Editing a minibinder against phosphoheptose isomerase

A histidine on a helix of the target, with acidic side chains nearby, is the landmark of this site. The target is phosphoheptose isomerase from Eubacteriales, possibly just one domain of it, and the binder is a helical protein of 66 residues. However plausible they look, all structures and binding outcomes here are computed, not measured.

Target sequence: MKQSSVEFIEQFKKENPALLEQAGCAGEAVELLAQCYHSGGKVLVCGNGGSASDSEHIVGELMKGFIKKRPLDHCELERLEQNTKDEAELKWMGENLQRGLPAISLVSQSALLTAFANDAEPKLVFAQQVMGYGQERDIFIGLSTSGNSENVVYGAKAAKSQGMDVISFTGARDSRLSEISSVVLRSNETETYKVQEEHIKLYHLICAVLENEMFER

Starting binder: SDEAIQAFVNIMMREFSKLLEGGVADPRRQLARLEERIERGELSNEFSYKAKYALRRRFRRALAAQ

Folding the sequences together gives this model.
Amino acid sequence: MKQSSVEFIEQFKKENPALLEQAGCAGEAVELLAQCYHSGGKVLVCGNGGSASDSEHIVGELMKGFIKKRPLDHCELERLEQNTKDEAELKWMGENLQRGLPAISLVSQSALLTAFANDAEPKLVFAQQVMGYGQERDIFIGLSTSGNSENVVYGAKAAKSQGMDVISFTGARDSRLSEISSVVLRSNETETYKVQEEHIKLYHLICAVLENEMFER
Amino acid sequence: SDEAIQAFVNIMMREFSKLLEGGVADPRRQLARLEERIERGELSNEFSYKAKYALRRRFRRALAAQ
């Protein structure tokens, strides 16, 4: 891990003394995610309610610049040029596209969600997408304030069956989700919205540090 | 390169196999020691992350064969 990433985590600990142990777990999550992305993998992420919004928020922070600019590299520009003859269009696309870290929120597939709700088993809709998208090099991220949300647990079990690592965001206690996770980001809060506020702080930290690990200063 | 990463991991896995033959009871501790050696090495971040991933995959396969 870069020294600047270590310093970012240390600064977070100073600003968030209630999350000291969780900041260490965030570093472990970054290690797994950096291994995933350097090996050509992707993130599959899900949750329910406010945690569904969190899953889409994480995708938005991975798929384009969060704190840094992520300009296209030389190879990406060359590939873009091979299929773009309009020089003004090529320049405009090349200057305004950004490098992304591949991620998919499993809550965003509206047609599949309604089909499973009407025609199949609703609790398996996240697990089903893991079976479709998931590869061994990919990471599953599950957000559940209790850690026991059945559809998230089934998604994580499907991920484990595909050889994927599982990162989870949970509450304070041991849970079905924490039991099967490689890394667990716990909140010590008891109220659902306060748990989610701590999850936001933790995934902002993870996404910022991961960006610093994956892209040049 | 992928070839350099596999050659490096093969060396690390030969050392791991020798430790297992010597009756080491906790293979997860041995994996952690190998990962620390990668971290302490003067390797690029990209090489280190690829090597750690490849090592963890080989470790899982070795445990599944037992």
């Amino acid at each position: 891990m870069k020294q600047s990433s270590v310093e970012f985590i240390e600064q977070f600990k100073k600003e968030n003394p209630a999350l000291l142990e969780q900041a260490g777990c965030a570093g472990e999550a970054v290690e797994l995610l950096a291994q995933c992305y350097h090996s050509g993998g992707k993130v599959l992420v899900c949750g329910n309610g406010g945690s569904a919004s969190d899953s889409e928020h994480i995708v938005g922070e991975l798929m384009k610049g969060f704190i840094k600019k992520r300009p296209l590299d030389h190879c990406e520009l060359e590939r873009l040029e091979q299929n773009t003859k309009d020089e003004a269009e090529l320049k405009w696309m090349g200057e305004n596209l950004q490098r992304g870290l591949p991620a998919i929120s499993l809550v965003s597939q509206s047609a599949l969600l309604t089909a499973f709700a009407n025609d199949a088993e609703p609790k398996l809709v996240f697990a089903q997408q893991v079976m479709g998208y998931g590869q061994e090099r990919d990471i599953f991220i599950g957000l559940s304030t209790s850690g026991n949300s059945e559809n998230v647990v089934y998604g994580a079990k499907a991920a484990k069956s595909q050889g994927m690592d599982v990162i989870s965001f949970t509450g304070a206690r041991d849970s079905r989700l924490s039991e099967i996770s490689s890394v667990v980001l716990r909140s010590n809060e008891t109220e659902t919205y306060k748990v989610q506020e701590e999850h936001i702080k933790l995934y902002h930290l993870i996404c910022a540090v991961l960006e610093n690990e994956m892209f040049e200063r | 390169s992928d070839e350099a990463i596999q050659a490096f991991v093969n060396i690390m896995m030969r050392e791991f196999s020798k430790l297992l033959e010597g009756g080491v009871a906790d293979p997860r501790r041995q994996l952690a020691r190998l990962e620390e050696r990668i971290e302490r090495g003067e390797l690029s971040n990209e090489f280190s992350y690829k090597a750690k991933y490849a090592l963890r995959r080989r470790f899982r396969r070795a445990l599944a064969a037992q």

At the start, the binder's third helix lies against the target's helical stretch from Glu31 to Ser39, which includes that histidine, His38. Each trial edits the binder and is compared with the working design, the best one so far.

1. Q: If E46D and K50E are made, is the predicted binder stronger or weaker? A: Much weaker. Glu46 and Lys50, on the binder's third helix, both rest against the target's His38, and the variant has no reliable placement on the target. Shortening one side chain and reversing the other's charge may spoil that fit, but their effects cannot be separated.

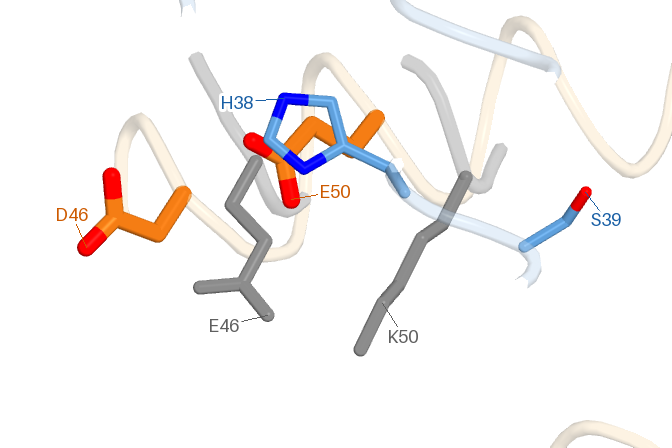
E46D and K50E beside the target's His38 and Ser39, with old side chains gray, new ones orange and target residues blue. Each close-up shows one of several predicted models, with close polar atoms joined by dashes; the discussion ignores those that don't recur across predictions.

2. Q: After Y53L, does predicted binding go down? A: Yes, sharply. The binder's Tyr53, also on the third helix, lies against the target's Ser39 and Arg137. With leucine, the binding position becomes uncertain. A broad aromatic ring probably covers this polar surface better than a shorter, branched side chain can.

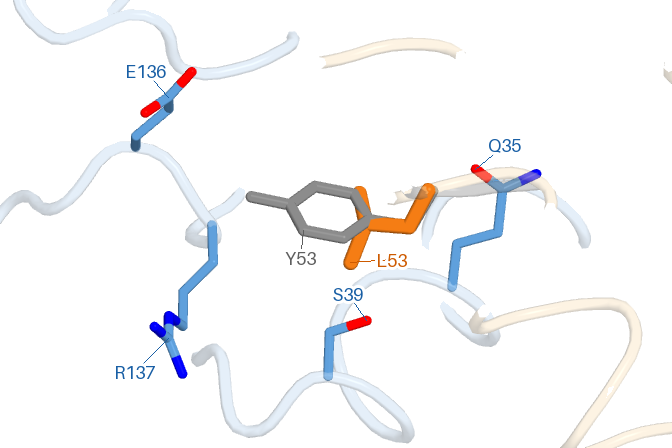
Y53L laid onto the earlier pose, near the target's Gln35, Ser39, Glu136 and Arg137.

3. Q: Do E39S and E46F bring stronger predicted binding than the working design's? A: No, it weakens greatly. Glu39, on the binder's second helix, hydrogen-bonds to the backbone of the target's Met1, though it also sits near the like-charged Glu31. The binder's Glu46 touches the target's His38. Serine may be too short or phenylalanine too bulky, but no dependable complex emerges to show which.

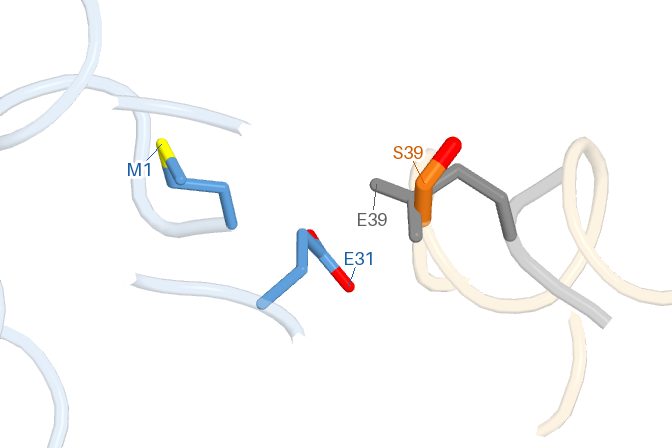
E39S laid onto the earlier pose, near the target's Met1 and Glu31.

4. Q: Suppose E46N is present. Is the binder expected to be poorer? A: Yes, far poorer. Asparagine is shorter than glutamate and uncharged, and the variant finds no settled position. This edit stands alone, so it suggests that the reach or charge of the binder's Glu46 matters beside the target's His38. That would also fit the results with aspartate and phenylalanine.

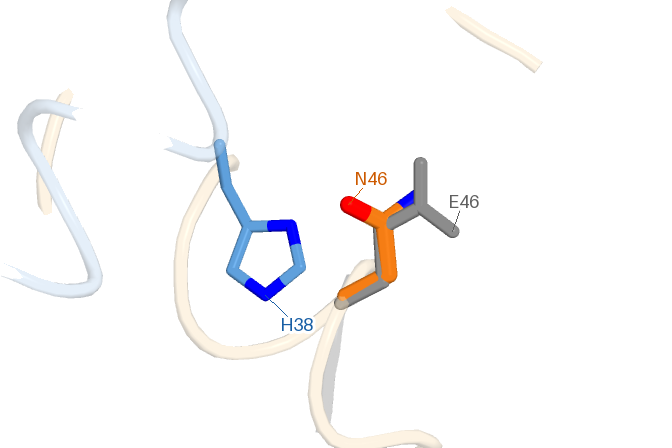
E46N laid onto the earlier pose, beside the target's His38.

5. Q: Is the effect of Q6R and G23F on predicted affinity positive, negative or null? A: Strongly negative. Neither Gln6, on the binder's first helix, nor Gly23, in the following loop, holds a lasting contact with the target, yet the modelled complex becomes unreliable. The contacts do not explain this. Glycine permits backbone angles that phenylalanine resists, so a strained loop is one possibility.

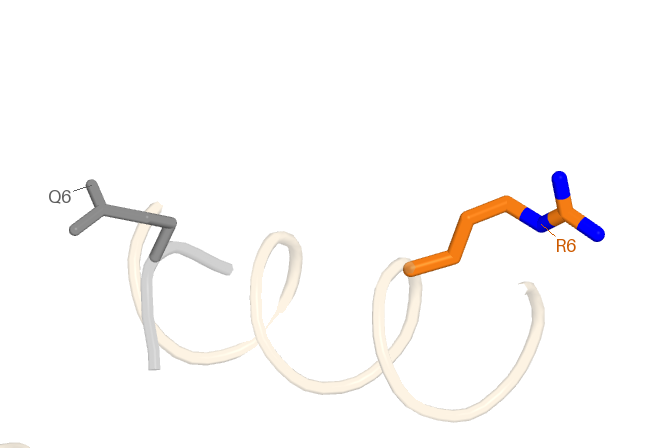
Q6R laid onto the earlier pose, with no target residue close enough to draw.

6. Q: What do Y49I and R56F do to predicted affinity? A: They lower it greatly. On the binder's third helix, Tyr49 nestles against the target's Glu31, Ala34, Gln35 and His38 and hydrogen-bonds to Glu213. The binder's Arg56 hydrogen-bonds to the target's Gln35 and forms a salt bridge with Asp165. Neither new side chain can make those polar bonds, which may be why no clear binding position remains. Either edit could be responsible.

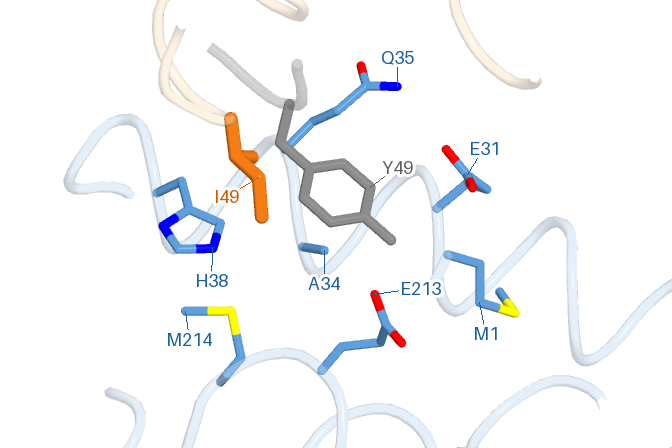
Y49I laid onto the earlier pose, near target residues including Glu31, Ala34, Gln35, His38 and Glu213.

7. Q: If K50I is made, would you predict a stronger or weaker binder? A: Stronger. Like the lysine, the binder's Ile50 rests on the target's His38, and a compact nonpolar side chain may suit the ring better than a flexible, charged one. The binder's first helix also gains contacts: Ala4 with the target's Met1, Ala7 with Glu28, and Phe8 with Glu31. Meanwhile the binder's Glu39 loses both its bond to Met1 and its unfavorable closeness to Glu31. The benefit may partly reflect this wider shift. K50I joins the working design.

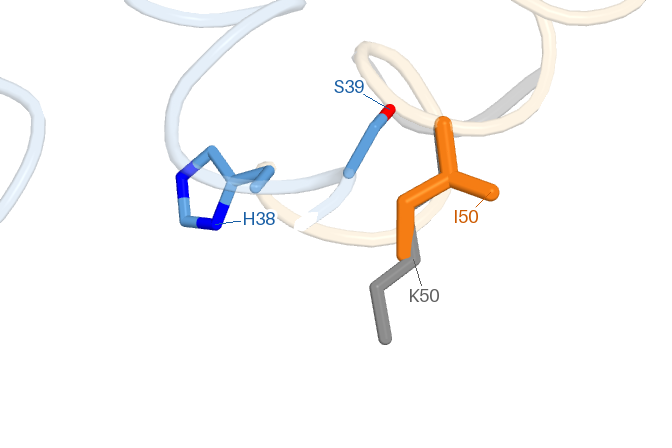
K50I beside the target's His38 and Ser39.

8. Q: With A7F and L63A, does predicted binding fall? A: No, it rises greatly. On the binder's first helix, Ala7 touches only the target's Glu28, whereas Phe7 spreads across Met1, Ile9, Gly24, Gly27 and Glu28. Glycines have no side chain, so they plausibly leave room for a ring to settle against the target's helix. The binder's Ser1 also gains a hydrogen bond to the target's Gln3. Position 63, on the third helix, has no consistent target contact before or after. Phe7 is the likelier cause, although it is not tested alone. Both edits are carried forward.

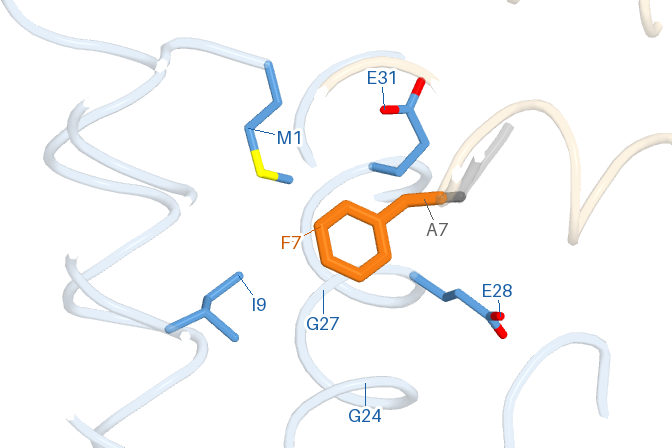
A7F among the target's Met1, Ile9, Gly24, Gly27, Glu28 and Glu31.

9. Q: Do L20D and R57Q strengthen predicted binding? A: No, it is far weaker. Leu20, on the binder's first helix, makes no regular target contact, while Arg57, on the third, forms a salt bridge with the target's Glu136. The variant cannot be placed with confidence. Glutamine lacks the charge for that bridge, but this trial cannot apportion the loss.

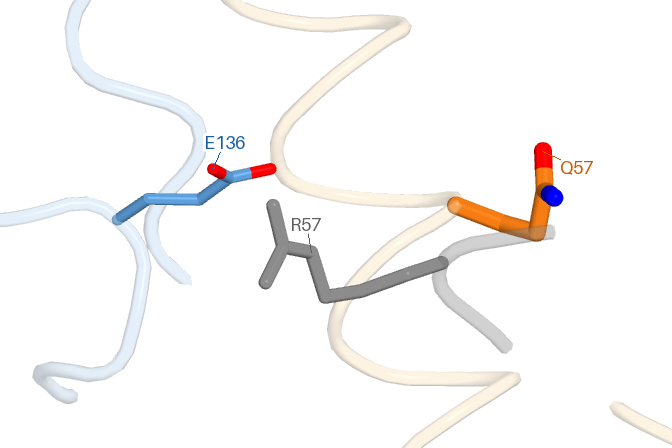
R57Q laid onto the earlier pose, near the target's Glu136.

10. Q: Suppose F7K and K52G are present. Does the modelled binder get poorer? A: Yes, much poorer. The binder's Phe7 covers the patch around the target's Ile9 and Gly27. Lys52, on the binder's third helix, lies along the target's Glu31 and Gln35 and forms a salt bridge with Glu31. Lysine at 7 brings charge to a largely nonpolar patch, while glycine at 52 removes the side chain and may loosen the helix. Either could account for the lack of a well-defined complex.

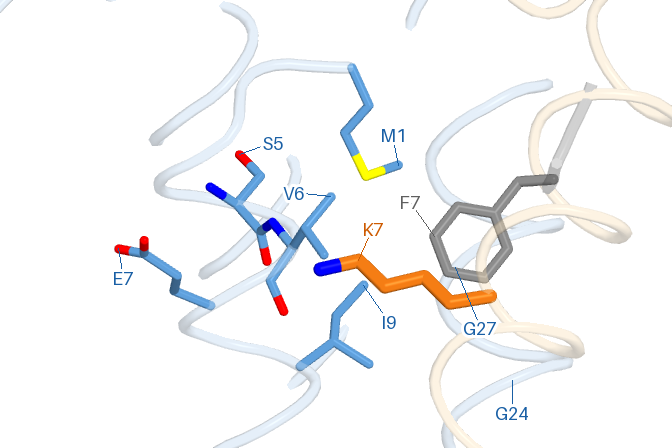
F7K laid onto the earlier pose, near target residues including Met1, Ile9, Gly24 and Gly27.

11. Q: Is the predicted effect of G23F and E39R on affinity positive, negative or null? A: Heavily negative. In the working design, neither the binder's Gly23 nor its Glu39 stays in touch with the target, so contacts do not explain why the placement becomes doubtful. Both variants containing G23F fare badly, which casts suspicion on the loop edit without isolating it.

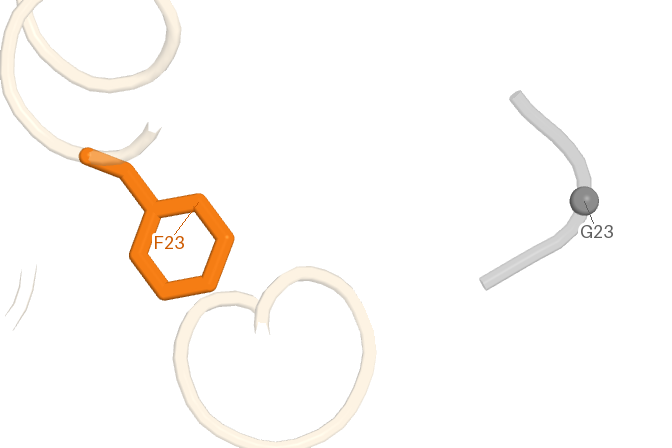
G23F laid onto the earlier pose, with no target residue close enough to draw.

12. Q: What does L20D alone do to computed affinity? A: It lowers it sharply. Neither leucine nor aspartate here holds on to the target, but contacts shift elsewhere. The binder's Arg61 gains a salt bridge with the target's Glu136. The binder's Ser1 loses its bond to the target's Gln3, and its Glu3 moves away from Val6 and the like-charged Glu10. Perhaps the leucine helps seat the first helix within the binder's own fold.

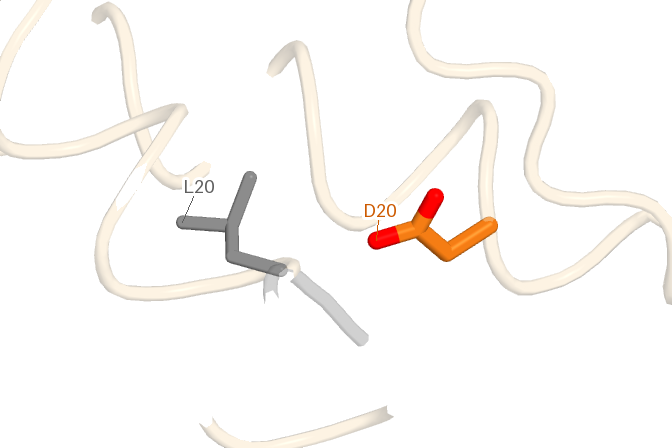
L20D with the old binder laid onto the new pose, and no target residue close enough to draw.

13. Q: If N45D is made, is the binder predicted to be stronger or weaker? A: Far weaker. Asn45, on the binder's third helix, hydrogen-bonds to the target's Glu213, and the variant has no trustworthy binding position. Aspartate is almost the same shape, but it swaps a hydrogen-bond donor for a negative charge that probably repels the glutamate.

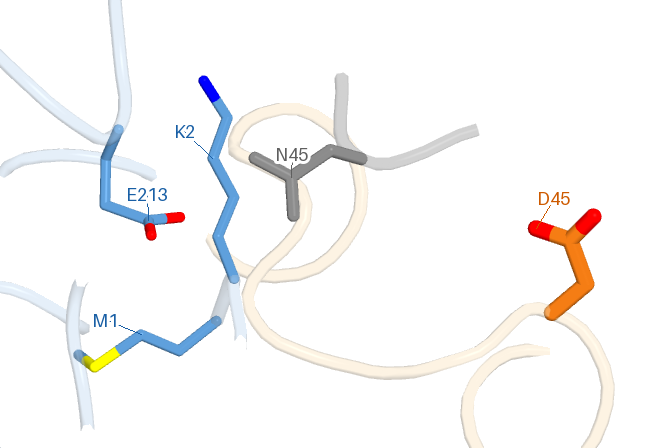
N45D laid onto the earlier pose, near the target's Met1, Lys2 and Glu213.

14. Q: After P27V, does modelled binding go down? A: No, it stays about level. Position 27, on the binder's second helix, has no persistent target contact with either side chain. The binder's Phe8 gains contact with the target's Gln35, its Glu15 moves away from the like-charged Asp165, and its Arg60 loses a hydrogen bond to the backbone of Gly163. These small changes may offset one another. The working design keeps its proline.

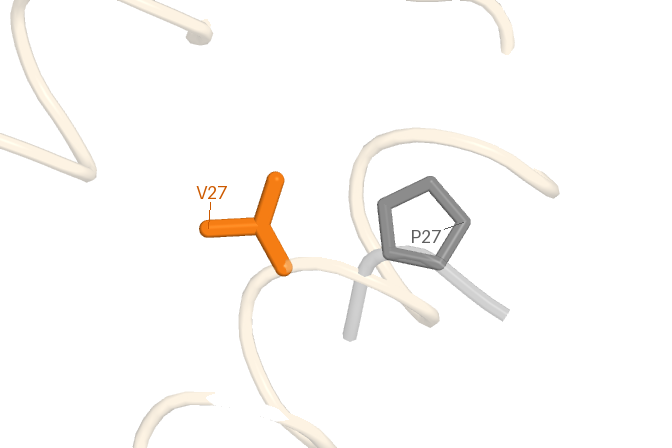
P27V, with no target residue close enough to draw.

15. Q: Does R57Q alone bring stronger predicted binding? A: No, binding weakens greatly, and the complex is again ill defined. Glutamine is polar but shorter and neutral, so the salt bridge from the binder's Arg57 to the target's Glu136 appears important. Each edit from trial 9 is therefore damaging by itself in the predictions.

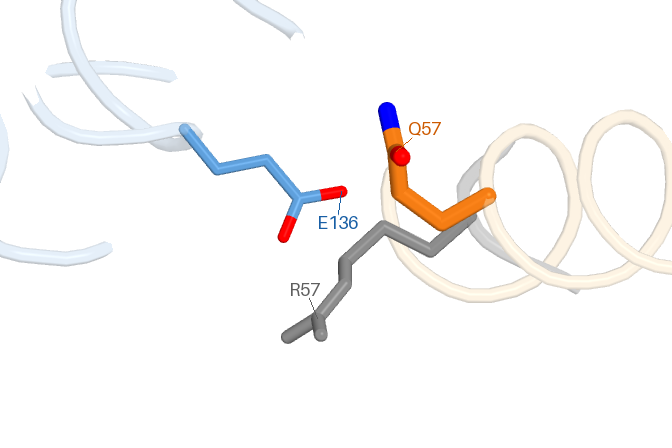
R57Q laid onto the earlier pose, beside the target's Glu136.

16. Q: Suppose E35V is present. Is the predicted binder poorer? A: Yes, by a wide margin. Glu35, on the binder's second helix, has no stable target contact, so the interface does not explain why the variant lacks a convincing placement. Valine is less suited to helices than glutamate and may disturb the fold.

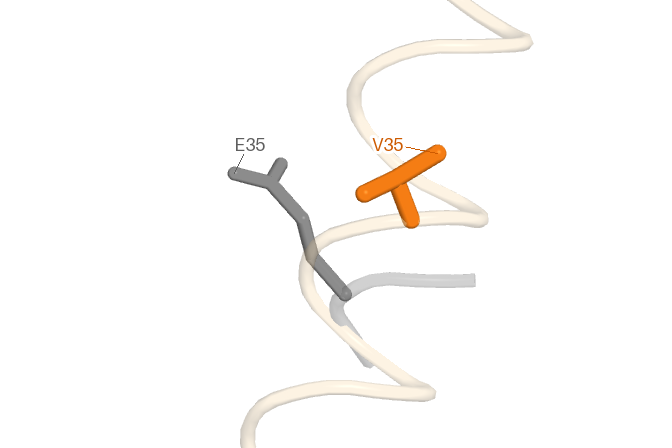
E35V laid onto the earlier pose, with no target residue close enough to draw.

The best design overall comes from trial 8 and carries A7F, K50I and L63A. It is predicted to bind far better than the start, with a confidently modelled interface.

Final binder: SDEAIQFFVNIMMREFSKLLEGGVADPRRQLARLEERIERGELSNEFSYIAKYALRRRFRRAAAAQ

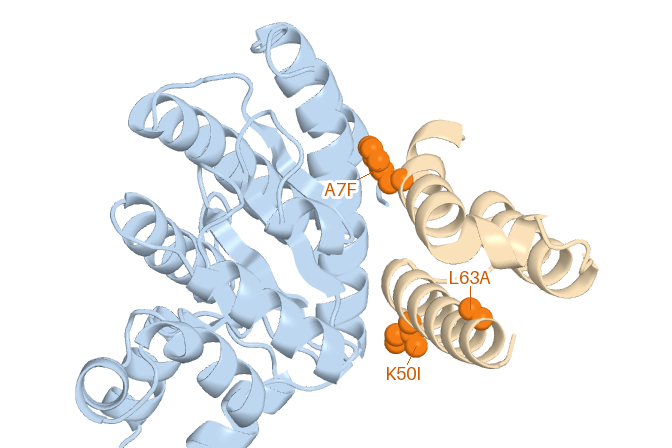
The final complex, with the target pale blue, the binder pale orange and side chains that differ from the start as orange spheres.

For this target, the predictions favor a binder that engages with two helices. On the third helix, they favor glutamate at 46 and isoleucine at 50 against the target's His38, tyrosine at 53 over Ser39 and Arg137, asparagine at 45 for Glu213, and arginine at 57 for Glu136. The binder's Tyr49 is central to the modelled contacts, and its Lys52, Arg56 and Arg60 pair with the target's acidic Glu31 and Asp165, though none is tested alone.

On the first helix, the favored design places an aromatic ring at 7 over the target's Ile9, Gly24 and Gly27. The binder's Phe8 and Ile11 add packing around the target's Glu31, and its Arg14 forms a salt bridge with Glu28.

The predictions disfavor an acid facing the target's Glu213, a neutral replacement for the binder's Arg57, and shorter side chains at 46 or 53. They also favor keeping the binder's Leu20, Glu35 and, less certainly, Gly23, even though these make no lasting contact with the target.